# Refining an antibody against a TnsA endonuclease C-terminal domain-containing protein

The starting design is an antibody Fv, a pair of heavy-chain and light-chain variable domains, set against a largely helical patch on a TnsA endonuclease C-terminal domain-containing protein from Bacillales. The target sequence may represent just one domain of that protein. All structures and outcomes here are computed, and only experiments could confirm them.

Target sequence: MTEKQLPRQLAKNIEWVRETLLEGAEGKLDKESLSVVMLRFLLENDELPIREVLKQFDKTEELQKGTGLFLFRYLIAKKELIIDMTKKIDLSSKVSDLLI

Starting design: VH: QVHLQQSGAELMKPGASVKISCKATGYEKKFSLQEWVKQRPGHGLEWLGEIFEGSTVRHYNEKFKGKATFTTDTSSNTAYMQLSSLTSEDSAVYYCSRKEFRDRLEYWGQGTSVTVSS VL: DIVMTQATPSIPVTPGESVSISCRSNKSVKKFFFIYNFYWFLQRPGQSPRLLIFRGTNRYSGVPDRFSGSGSGTAFTLRISRVEAADVGIYFCLQNYGTYTTFGAGTKLELK

Predicted complex (target, then binder):
């Protein structure tokens, strides 16, 4: 199936998250343990902007800038965080606004 | 009114398996956390793990991985925990609990006593 | 794992007294948006655990204002003023900041 056979937004979102599944993505990061912590943080703060939750996660866990964003994409790619992939994933939105 | 009703007490033989149920009524939230907790007399409380509703992921305490298995039946709004290869150390009261993050609400089942005879 | 320690297993009290129950962790229960993922529970004999304090300091619905939580990082305290007979039971602290949720071993509050 080519990208032209998918809705444009769906294809963009799939591409954006898929790379986090690649072997070696984010090197030695403990993705499995940290993604569970990230999921809990997202759900416990579901009325805050996603961007703010991701930034606070990196700060609190003393991780490299962008780690929280990687884990967010990873959760979506694994279907552990279920969202409408046909719509733009807007990080200024609340977590509760994206979940289906 | 949310209520968590657990299955009744179980008397089991070593080596067997047991499956405990936890039925939720009046619960309609999609994004909740369901947990299992073990309590042995004099040993306090131990967290066995959690299920995030709407997710296929079961997050187990490493100590109980292989011992406990979580499943759900969404049509009946019932959670299950199976304990395998029972020993006397598995004799305990087991609680299910649920948290609704949005309203900061927490509910506990009444507990299920499992007794493993020697 | 974050280990929660309640060093005092039992505290005898007379009704009307005030009491503090302590809980320490071996690792910092880090603050997220000025909120601790830290909780206090009461278990009366023969009953399920009952949530008293969530997020470090917030009283759960129906919990009297004579219960208060405080502390930060590695040290947390539950204060109960004007203890009543109904307050007897075992008090547990809990954290769910880390990968695994962990409980303290409990502190039994009992009448003298």
């Amino acid at each position: 199936m080519t990208e032209k056979q998918l809705p444009r937004q769906l294809a963009k979102n799939i591409e954006w998250v898929r790379e986090t599944l690649l072997e070696g993505a984010e090197g030695k990061l403990d993705k499995e343990s940290l993604s569970v912590v990230m999921l809990r943080f997202l759900l416990e703060n579901d009325e805050l902007p996603i961007r703010e939750v991701l930034k606070q996660f990196d700060k609190t866990e003393e991780l490299q800038k962008g780690t929280g964003l990687f884990l967010f994409r990873y959760l979506i790619a694994k279907k552990e965080l279920i969202i409408d992939m046909t719509k733009k994933i807007d990080l200024s939105s609340k977590v509760s606004d994206l979940l289906i | 009114q949310v209520h968590l009703q657990q299955s009744g007490a179980e008397l089991m033989k070593p080596g067997a398996s047991v499956k405990i149920s936890c039925k939720a009524t009046g619960y309609e939230k999609k994004f909740s956390l369901q947990e299992w907790v073990k309590q042995r007399p004099g040993h306090g409380l131990e967290w066995l793990g959690e299920i995030f509703e709407g997710s296929t992921v079961r997050h187990y305490n490493e100590k109980f991985k292989g011992k406990a298995t979580f499943t759900t039946d969404t049509s009946s709004n019932t959670a299950y925990m199976q304990l395998s290869s029972l020993t006397s150390e598995d004799s305990a009261v087991y609680y299910c609990s649920r948290k609704e993050f949005r309203d900061r609400l927490e509910y506990w089942g009444q507990g299920t006593s499992v007794t493993v005879s020697s | 794992d974050i280990v929660m320690t309640q060093a005092t297993p039992s505290i005898p009290v007379t009704p009307g007294e005030s009491v503090s129950i302590s809980c320490r962790s071996n690792k910092s229960v880090k603050k997220f948006f000025f909120i601790y993922n830290f909780y206090w529970f009461l278990q009366r004999p023969g009953q399920s655990p009952r949530l008293l304090i969530f997020r470090g300091t917030n009283r759960y619905s129906g919990v009297p204002d004579r219960f208060s939580g405080s502390g930060s990082g590695t040290a947390f305290t539950l204060r109960i003023s004007r203890v009543e007979a109904a307050d007897v039971g075992i008090y547990f602290c809990l954290q769910n900041y880390g990968t695994y949720t962990t409980f303290g071993a409990g502190t039994k509050l009992e009448l003298k």

Residues are numbered sequentially along each chain, without a standard antibody scheme.

In the starting model, heavy-chain Phe52 lies across the target's Leu39, Arg40 and Leu43. The target's Arg40 also forms a salt bridge with heavy-chain Glu50 and hydrogen bonds with the backbone of light-chain Gly98 and Thr99. Heavy-chain Phe31 reaches the target's Leu99, while light-chain Phe32 and Phe33 cover a flank around the target's Val53 and Gln56. Each variant is made from the running best and compared with it.

## The CDR3 loops and heavy-chain CDR2

Heavy-chain F101S with light-chain Y97R scores about level with the starting design, which stays in place. Heavy-chain Ser101 gives up the phenylalanine's packing against the target's Leu43 and Glu44. Light-chain Arg97 loses the tyrosine's contact with the target's Phe41, but turns a hydrogen bond with Glu61 into a salt bridge and bonds to the backbone of Thr60. Gains and losses may cancel.

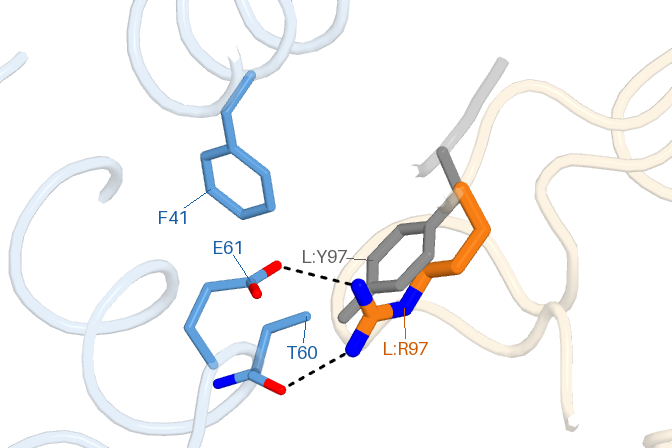
Light-chain Y97R beside the target's Phe41, Thr60 and Glu61, with the old side chain in gray, the new one in orange and target residues in blue. Throughout, dashed lines are the polar contacts of just the one model drawn; some don't hold up in repeat predictions, and the text doesn't count them.

Heavy-chain R58S ranks higher and becomes the running best. The arginine has no lasting contact with the target, and the serine only grazes its Ser33 and Val36. The pose shifts, however: heavy-chain Leu33 now packs against the target's Arg40, and heavy-chain Glu50 against Val36 and Arg40, while heavy-chain Val57 leaves Glu80. A plausible reading is that removing a long side chain lets the neighbouring residues settle onto the helix.

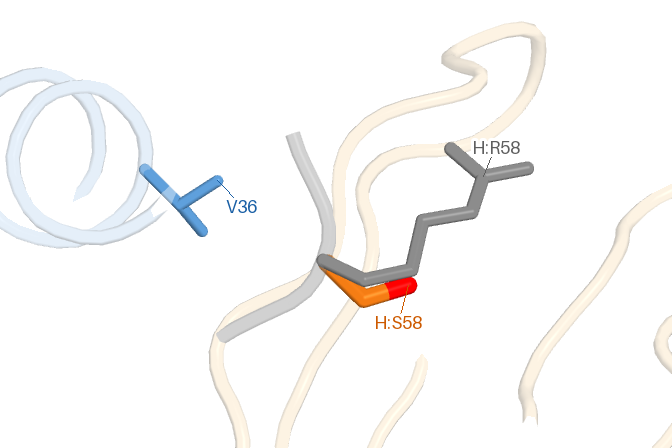
Heavy-chain R58S near the target's Val36, with the old binder laid onto the new pose.

The heavy-chain pair L33F/S55R scores far below the running best. Locally it looks attractive. Phe33 adds the target's Leu39 to its contact with Arg40, and Arg55 replaces the serine's hydrogen bond to the target's Glu80 with a salt bridge, also reaching Ser35 and Val36. Yet heavy-chain Phe52 loses its packing against the target's Val36 and Arg40. The larger side chains may crowd out a neighbour that already fits well.

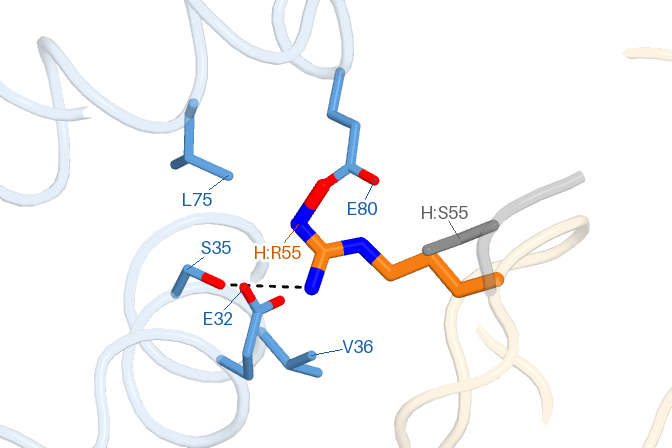
Heavy-chain S55R among the target's Glu32, Ser35, Val36, Leu75 and Glu80.

Combining heavy-chain H59Q with light-chain I35G ranks much lower. Heavy-chain His59 rests on the target's Val36 and Val37, whereas the flexible glutamine just brushes Val36. Light-chain Ile35 hardly meets the target, though a glycine there could loosen its loop. The pose moves, and heavy-chain Arg104 loses a salt bridge to the target's Asp46. Either change could be responsible.

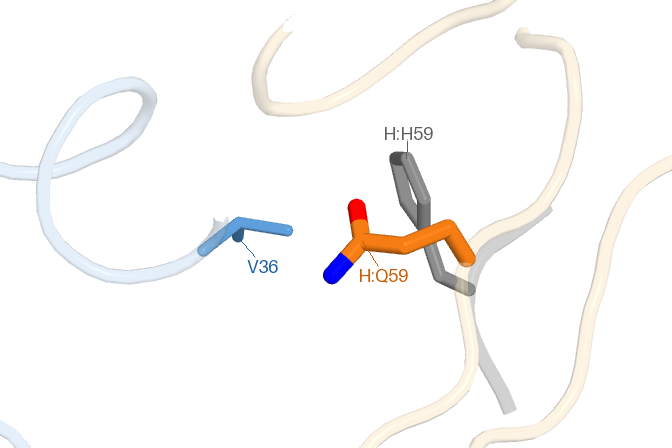
Heavy-chain H59Q near the target's Val36, with the old binder laid onto the new pose.

With heavy-chain V57K/S58L, the design falls below the running best. Lys57 forms salt bridges with the target's Glu32 and Glu80 but lacks the valine's contact with Val36, and Leu58 finds no stable partner. The packing that heavy-chain Leu33 and Glu50 gained with R58S disappears. This fits a preference for a small residue at position 58, although the lysine may contribute too.

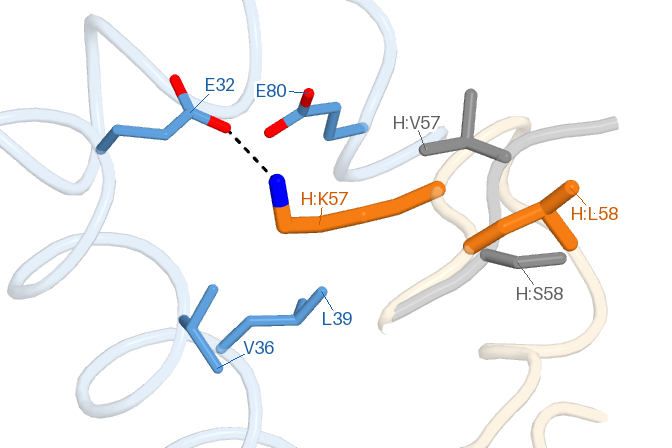
Heavy-chain V57K/S58L with the target's Glu32, Val36, Leu39 and Glu80, the old binder laid onto the new pose.

## Around the target's Arg40 and its acidic neighbours

Heavy-chain R104Y together with light-chain F32L ranks lower. Heavy-chain Arg104 pairs with the target's Asp46 and Glu47, salt bridges that a neutral tyrosine cannot make. Light-chain Leu32 keeps the target's Leu48 and Glu52 but lets go of Asn45, Val53 and Gln56. Charge pairing and packing are lost together, so their costs cannot be separated.

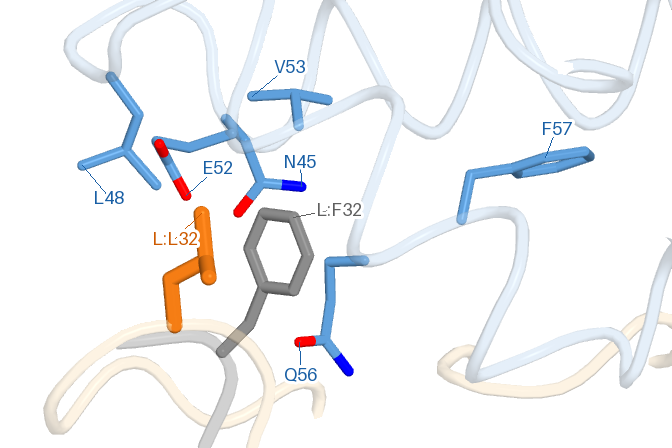
Light-chain F32L against the target's Asn45, Leu48, Glu52, Val53, Gln56 and Phe57.

A variant carrying heavy-chain E50Q and light-chain Y97N scores below the running best. Glutamine resembles glutamate in shape but has no charge, and the salt bridge to the target's Arg40 becomes an ordinary hydrogen bond. Light-chain Asn97 loses the tyrosine's hydrogen bonds to the target's Gln56 and Thr60. In the shifted pose, heavy-chain Glu35 pairs with that same Arg40, but heavy-chain Phe31 and Phe52 both come away from the target's Leu43. The replacement salt bridge apparently does not make up for these losses.

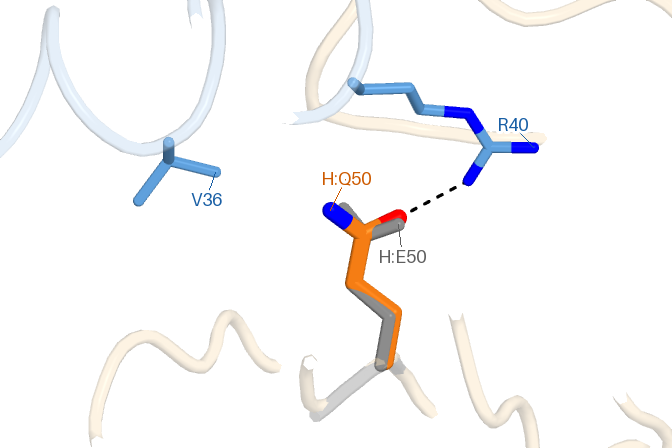
Heavy-chain E50Q beside the target's Val36 and Arg40, with the old binder laid onto the new pose.

Light-chain R55E leaves the ranking essentially unchanged and is not kept. The arginine bonds to the backbone of the target's Glu44 and forms a salt bridge with Glu47, while the glutamate holds neither. That even a charge reversal is tolerated suggests these contacts are worth little, as is often true of solvent-exposed ion pairs.

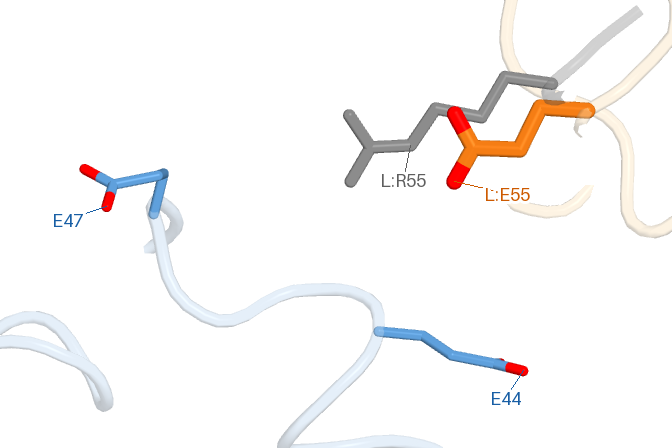
Light-chain R55E near the target's Glu44 and Glu47.

Heavy-chain V57N plus light-chain N96I scores above the running best and replaces it, joining heavy-chain R58S. Heavy-chain Asn57 stays against the target's Glu32 but releases Val36. Light-chain Ile96 only skims the target's Arg40, to which the asparagine's backbone made a hydrogen bond. Nearby, light-chain Thr99 gains packing against the target's Val37 and loses a hydrogen bond to Glu61. These contacts do not clearly explain the gain, and neither change is tested alone.

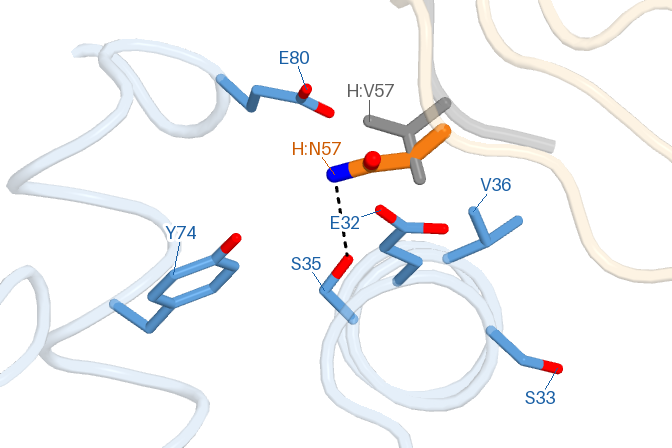
Heavy-chain V57N among the target's Glu32, Ser33, Ser35, Val36, Tyr74 and Glu80.

## Aromatic positions and the rim of the interface

On its own, light-chain F32L ranks about even with the running best and is set aside. In this background the phenylalanine no longer holds the target, and the leucine merely grazes the target's Gln56. Because the original contacts are already gone, this does not settle which change hurt when F32L accompanied heavy-chain R104Y.

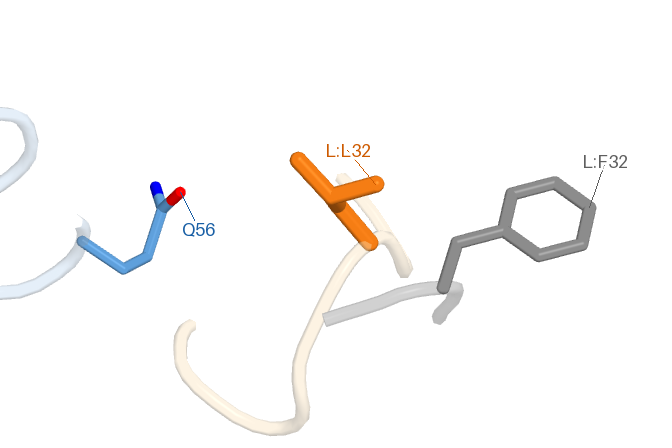
Light-chain F32L near the target's Gln56.

Pairing heavy-chain S58K with light-chain R55I drops the design far below the running best. No reliable pose emerges, so the new contacts cannot be read. Beforehand, heavy-chain Ser58 sits just off the target's Glu32, Ser33 and Val36, and light-chain Arg55 bonds to the backbone of Glu44. Since light-chain position 55 tolerated glutamate earlier, suspicion falls on the return of a long, positive side chain at heavy-chain position 58, though the isoleucine is not cleared.

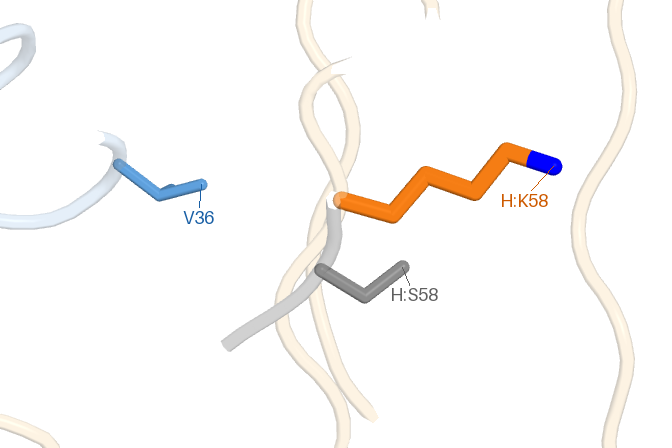
Heavy-chain S58K near the target's Val36.

Light-chain Y97F scores much the same as the running best, which stands. With the hydroxyl removed, the ring trades packing against the target's Thr60 for a faint contact with Glu61. The hydroxyl seems dispensable in this background.

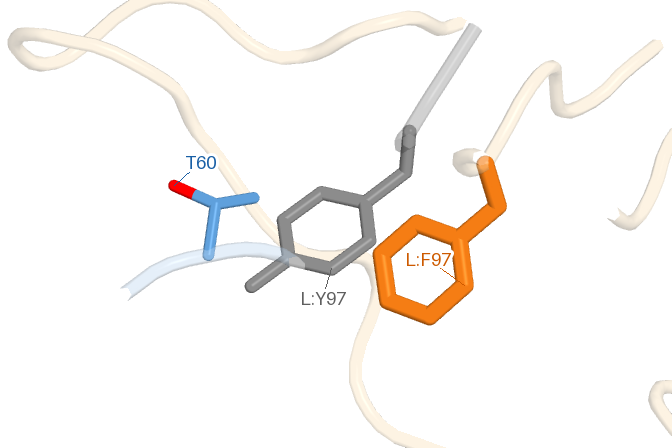
Light-chain Y97F beside the target's Thr60.

Heavy-chain F52Y/H59T ranks far lower, and the model gives no dependable pose. In the running best, heavy-chain Phe52 lies on the target's Val36, Leu39, Arg40 and Leu43, and heavy-chain His59 covers Val36 and Val37. A hydroxyl may be hard to bury in that mostly nonpolar site, and threonine may be too short to replace the histidine ring. Both variants that remove His59 fare badly, but each carries a second change.

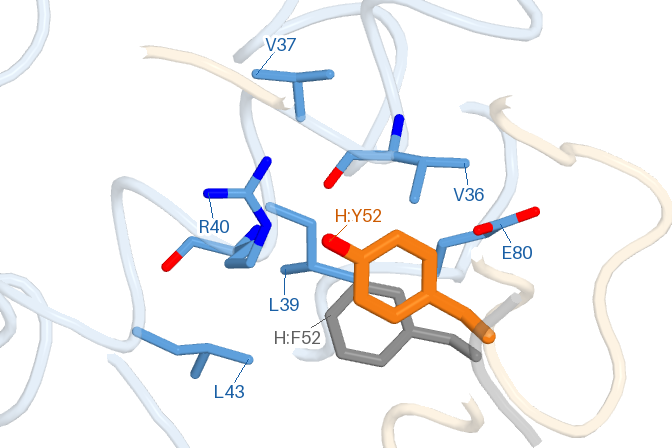
Heavy-chain F52Y with the target's Val36, Val37, Leu39, Arg40, Leu43 and Glu80, the variant laid onto the earlier design's pose.

Heavy-chain F31Y with light-chain T99R ranks higher, and both changes pass into the running best. Heavy-chain Tyr31 preserves the ring's packing against the target's Leu43, Leu81 and Leu99 and adds a hydrogen bond to the backbone of Ile82. Light-chain Arg99 keeps the threonine's contacts with the target's Val37 and Glu61 and adds a salt bridge and further hydrogen bonding to Glu61. Heavy-chain His59 also gains a bond to the target's Ser33. Each change adds polar contacts without giving up packing, a likely reason for the gain, though their shares are unknown.

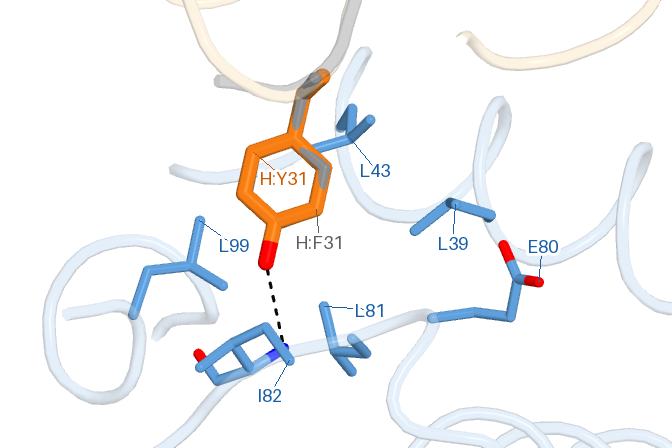
Heavy-chain F31Y among the target's Leu39, Leu43, Glu80, Leu81, Ile82 and Leu99.

Heavy-chain S32A with light-chain F32L scores on a par with the running best and is not carried forward. Heavy-chain position 32 makes no lasting target contact as either serine or alanine. Light-chain Leu32 now nestles against the target's Phe41, Leu48 and Gln56, where the phenylalanine had no hold, but this extra packing brings no evident benefit.

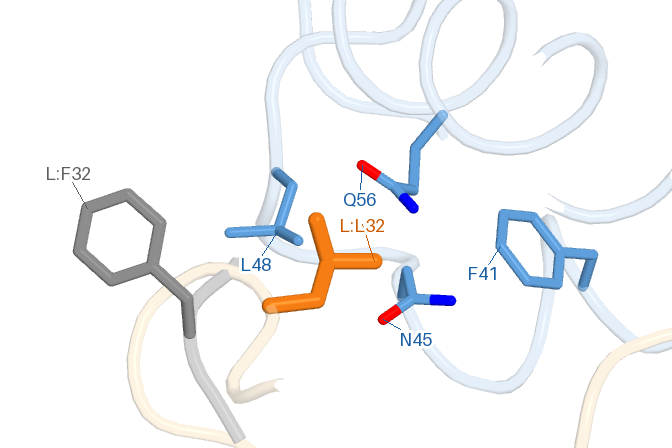
Light-chain F32L against the target's Phe41, Asn45, Leu48 and Gln56.

Light-chain K31N ranks neither clearly higher nor lower, so the running best is retained. The lysine has no settled partner, and the asparagine only brushes the target's Gln56. Heavy-chain Tyr31 picks up the target's Leu39 and light-chain Phe34 picks up Asn45, to little apparent effect.

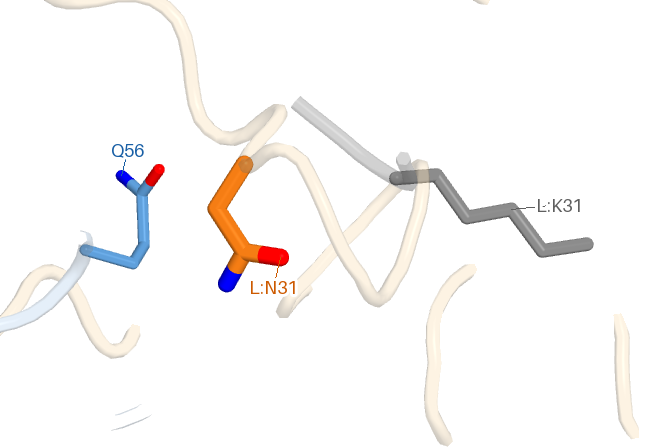
Light-chain K31N near the target's Gln56, with the old binder laid onto the new pose.

## The binding site as a whole

The overall best design carries heavy-chain F31Y/V57N/R58S and light-chain N96I/T99R. It ranks far higher than the starting design, and its interface is predicted with confidence.

Final design: VH: QVHLQQSGAELMKPGASVKISCKATGYEKKYSLQEWVKQRPGHGLEWLGEIFEGSTNSHYNEKFKGKATFTTDTSSNTAYMQLSSLTSEDSAVYYCSRKEFRDRLEYWGQGTSVTVSS VL: DIVMTQATPSIPVTPGESVSISCRSNKSVKKFFFIYNFYWFLQRPGQSPRLLIFRGTNRYSGVPDRFSGSGSGTAFTLRISRVEAADVGIYFCLQIYGRYTTFGAGTKLELK

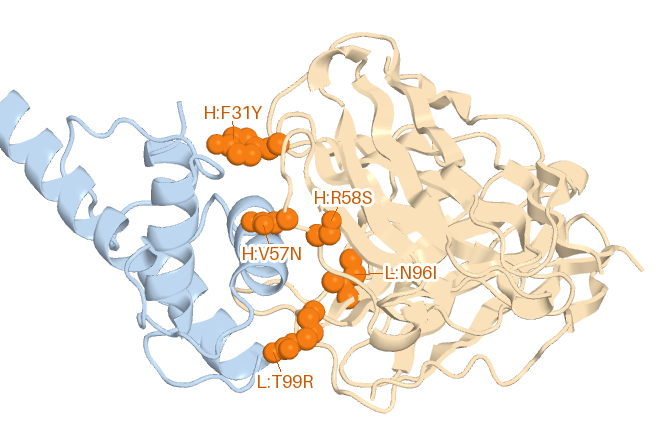
The whole final complex, with the target in pale blue, the binder in pale orange and side chains that differ from the start as orange spheres.

The predictions favor a binder that fits closely along the target helix bearing Val36, Val37, Leu39, Arg40 and Leu43. Heavy-chain Phe52 and His59 cover its nonpolar face with rings, while heavy-chain Leu33 and the negatively charged Glu50 meet the target's Arg40. A small residue at heavy-chain position 58 appears to allow this fit, and it has the clearest support because R58S improves the ranking alone.

Around that core, the models favor polar groups that leave packing intact. Heavy-chain Tyr31 lies on the target's leucines and bonds to the backbone of Ile82, and heavy-chain Ser55 and Asn57 offer compact partners for the target's Glu80 and Ser35. Arginines at light-chain 99 and heavy-chain 104 pair with the target's Glu61 and Asp46, respectively. Light-chain positions 31, 32, 55 and 97 each tolerate a single change in at least one background.

The predictions argue against extra bulk at heavy-chain positions 33, 55 and 58, against neutralizing heavy-chain Glu50 or Arg104, and against altering heavy-chain Phe52 or His59, though most of these warnings rest on paired changes. A new salt bridge is not expected to strengthen binding if it comes at the cost of packing on the central helix.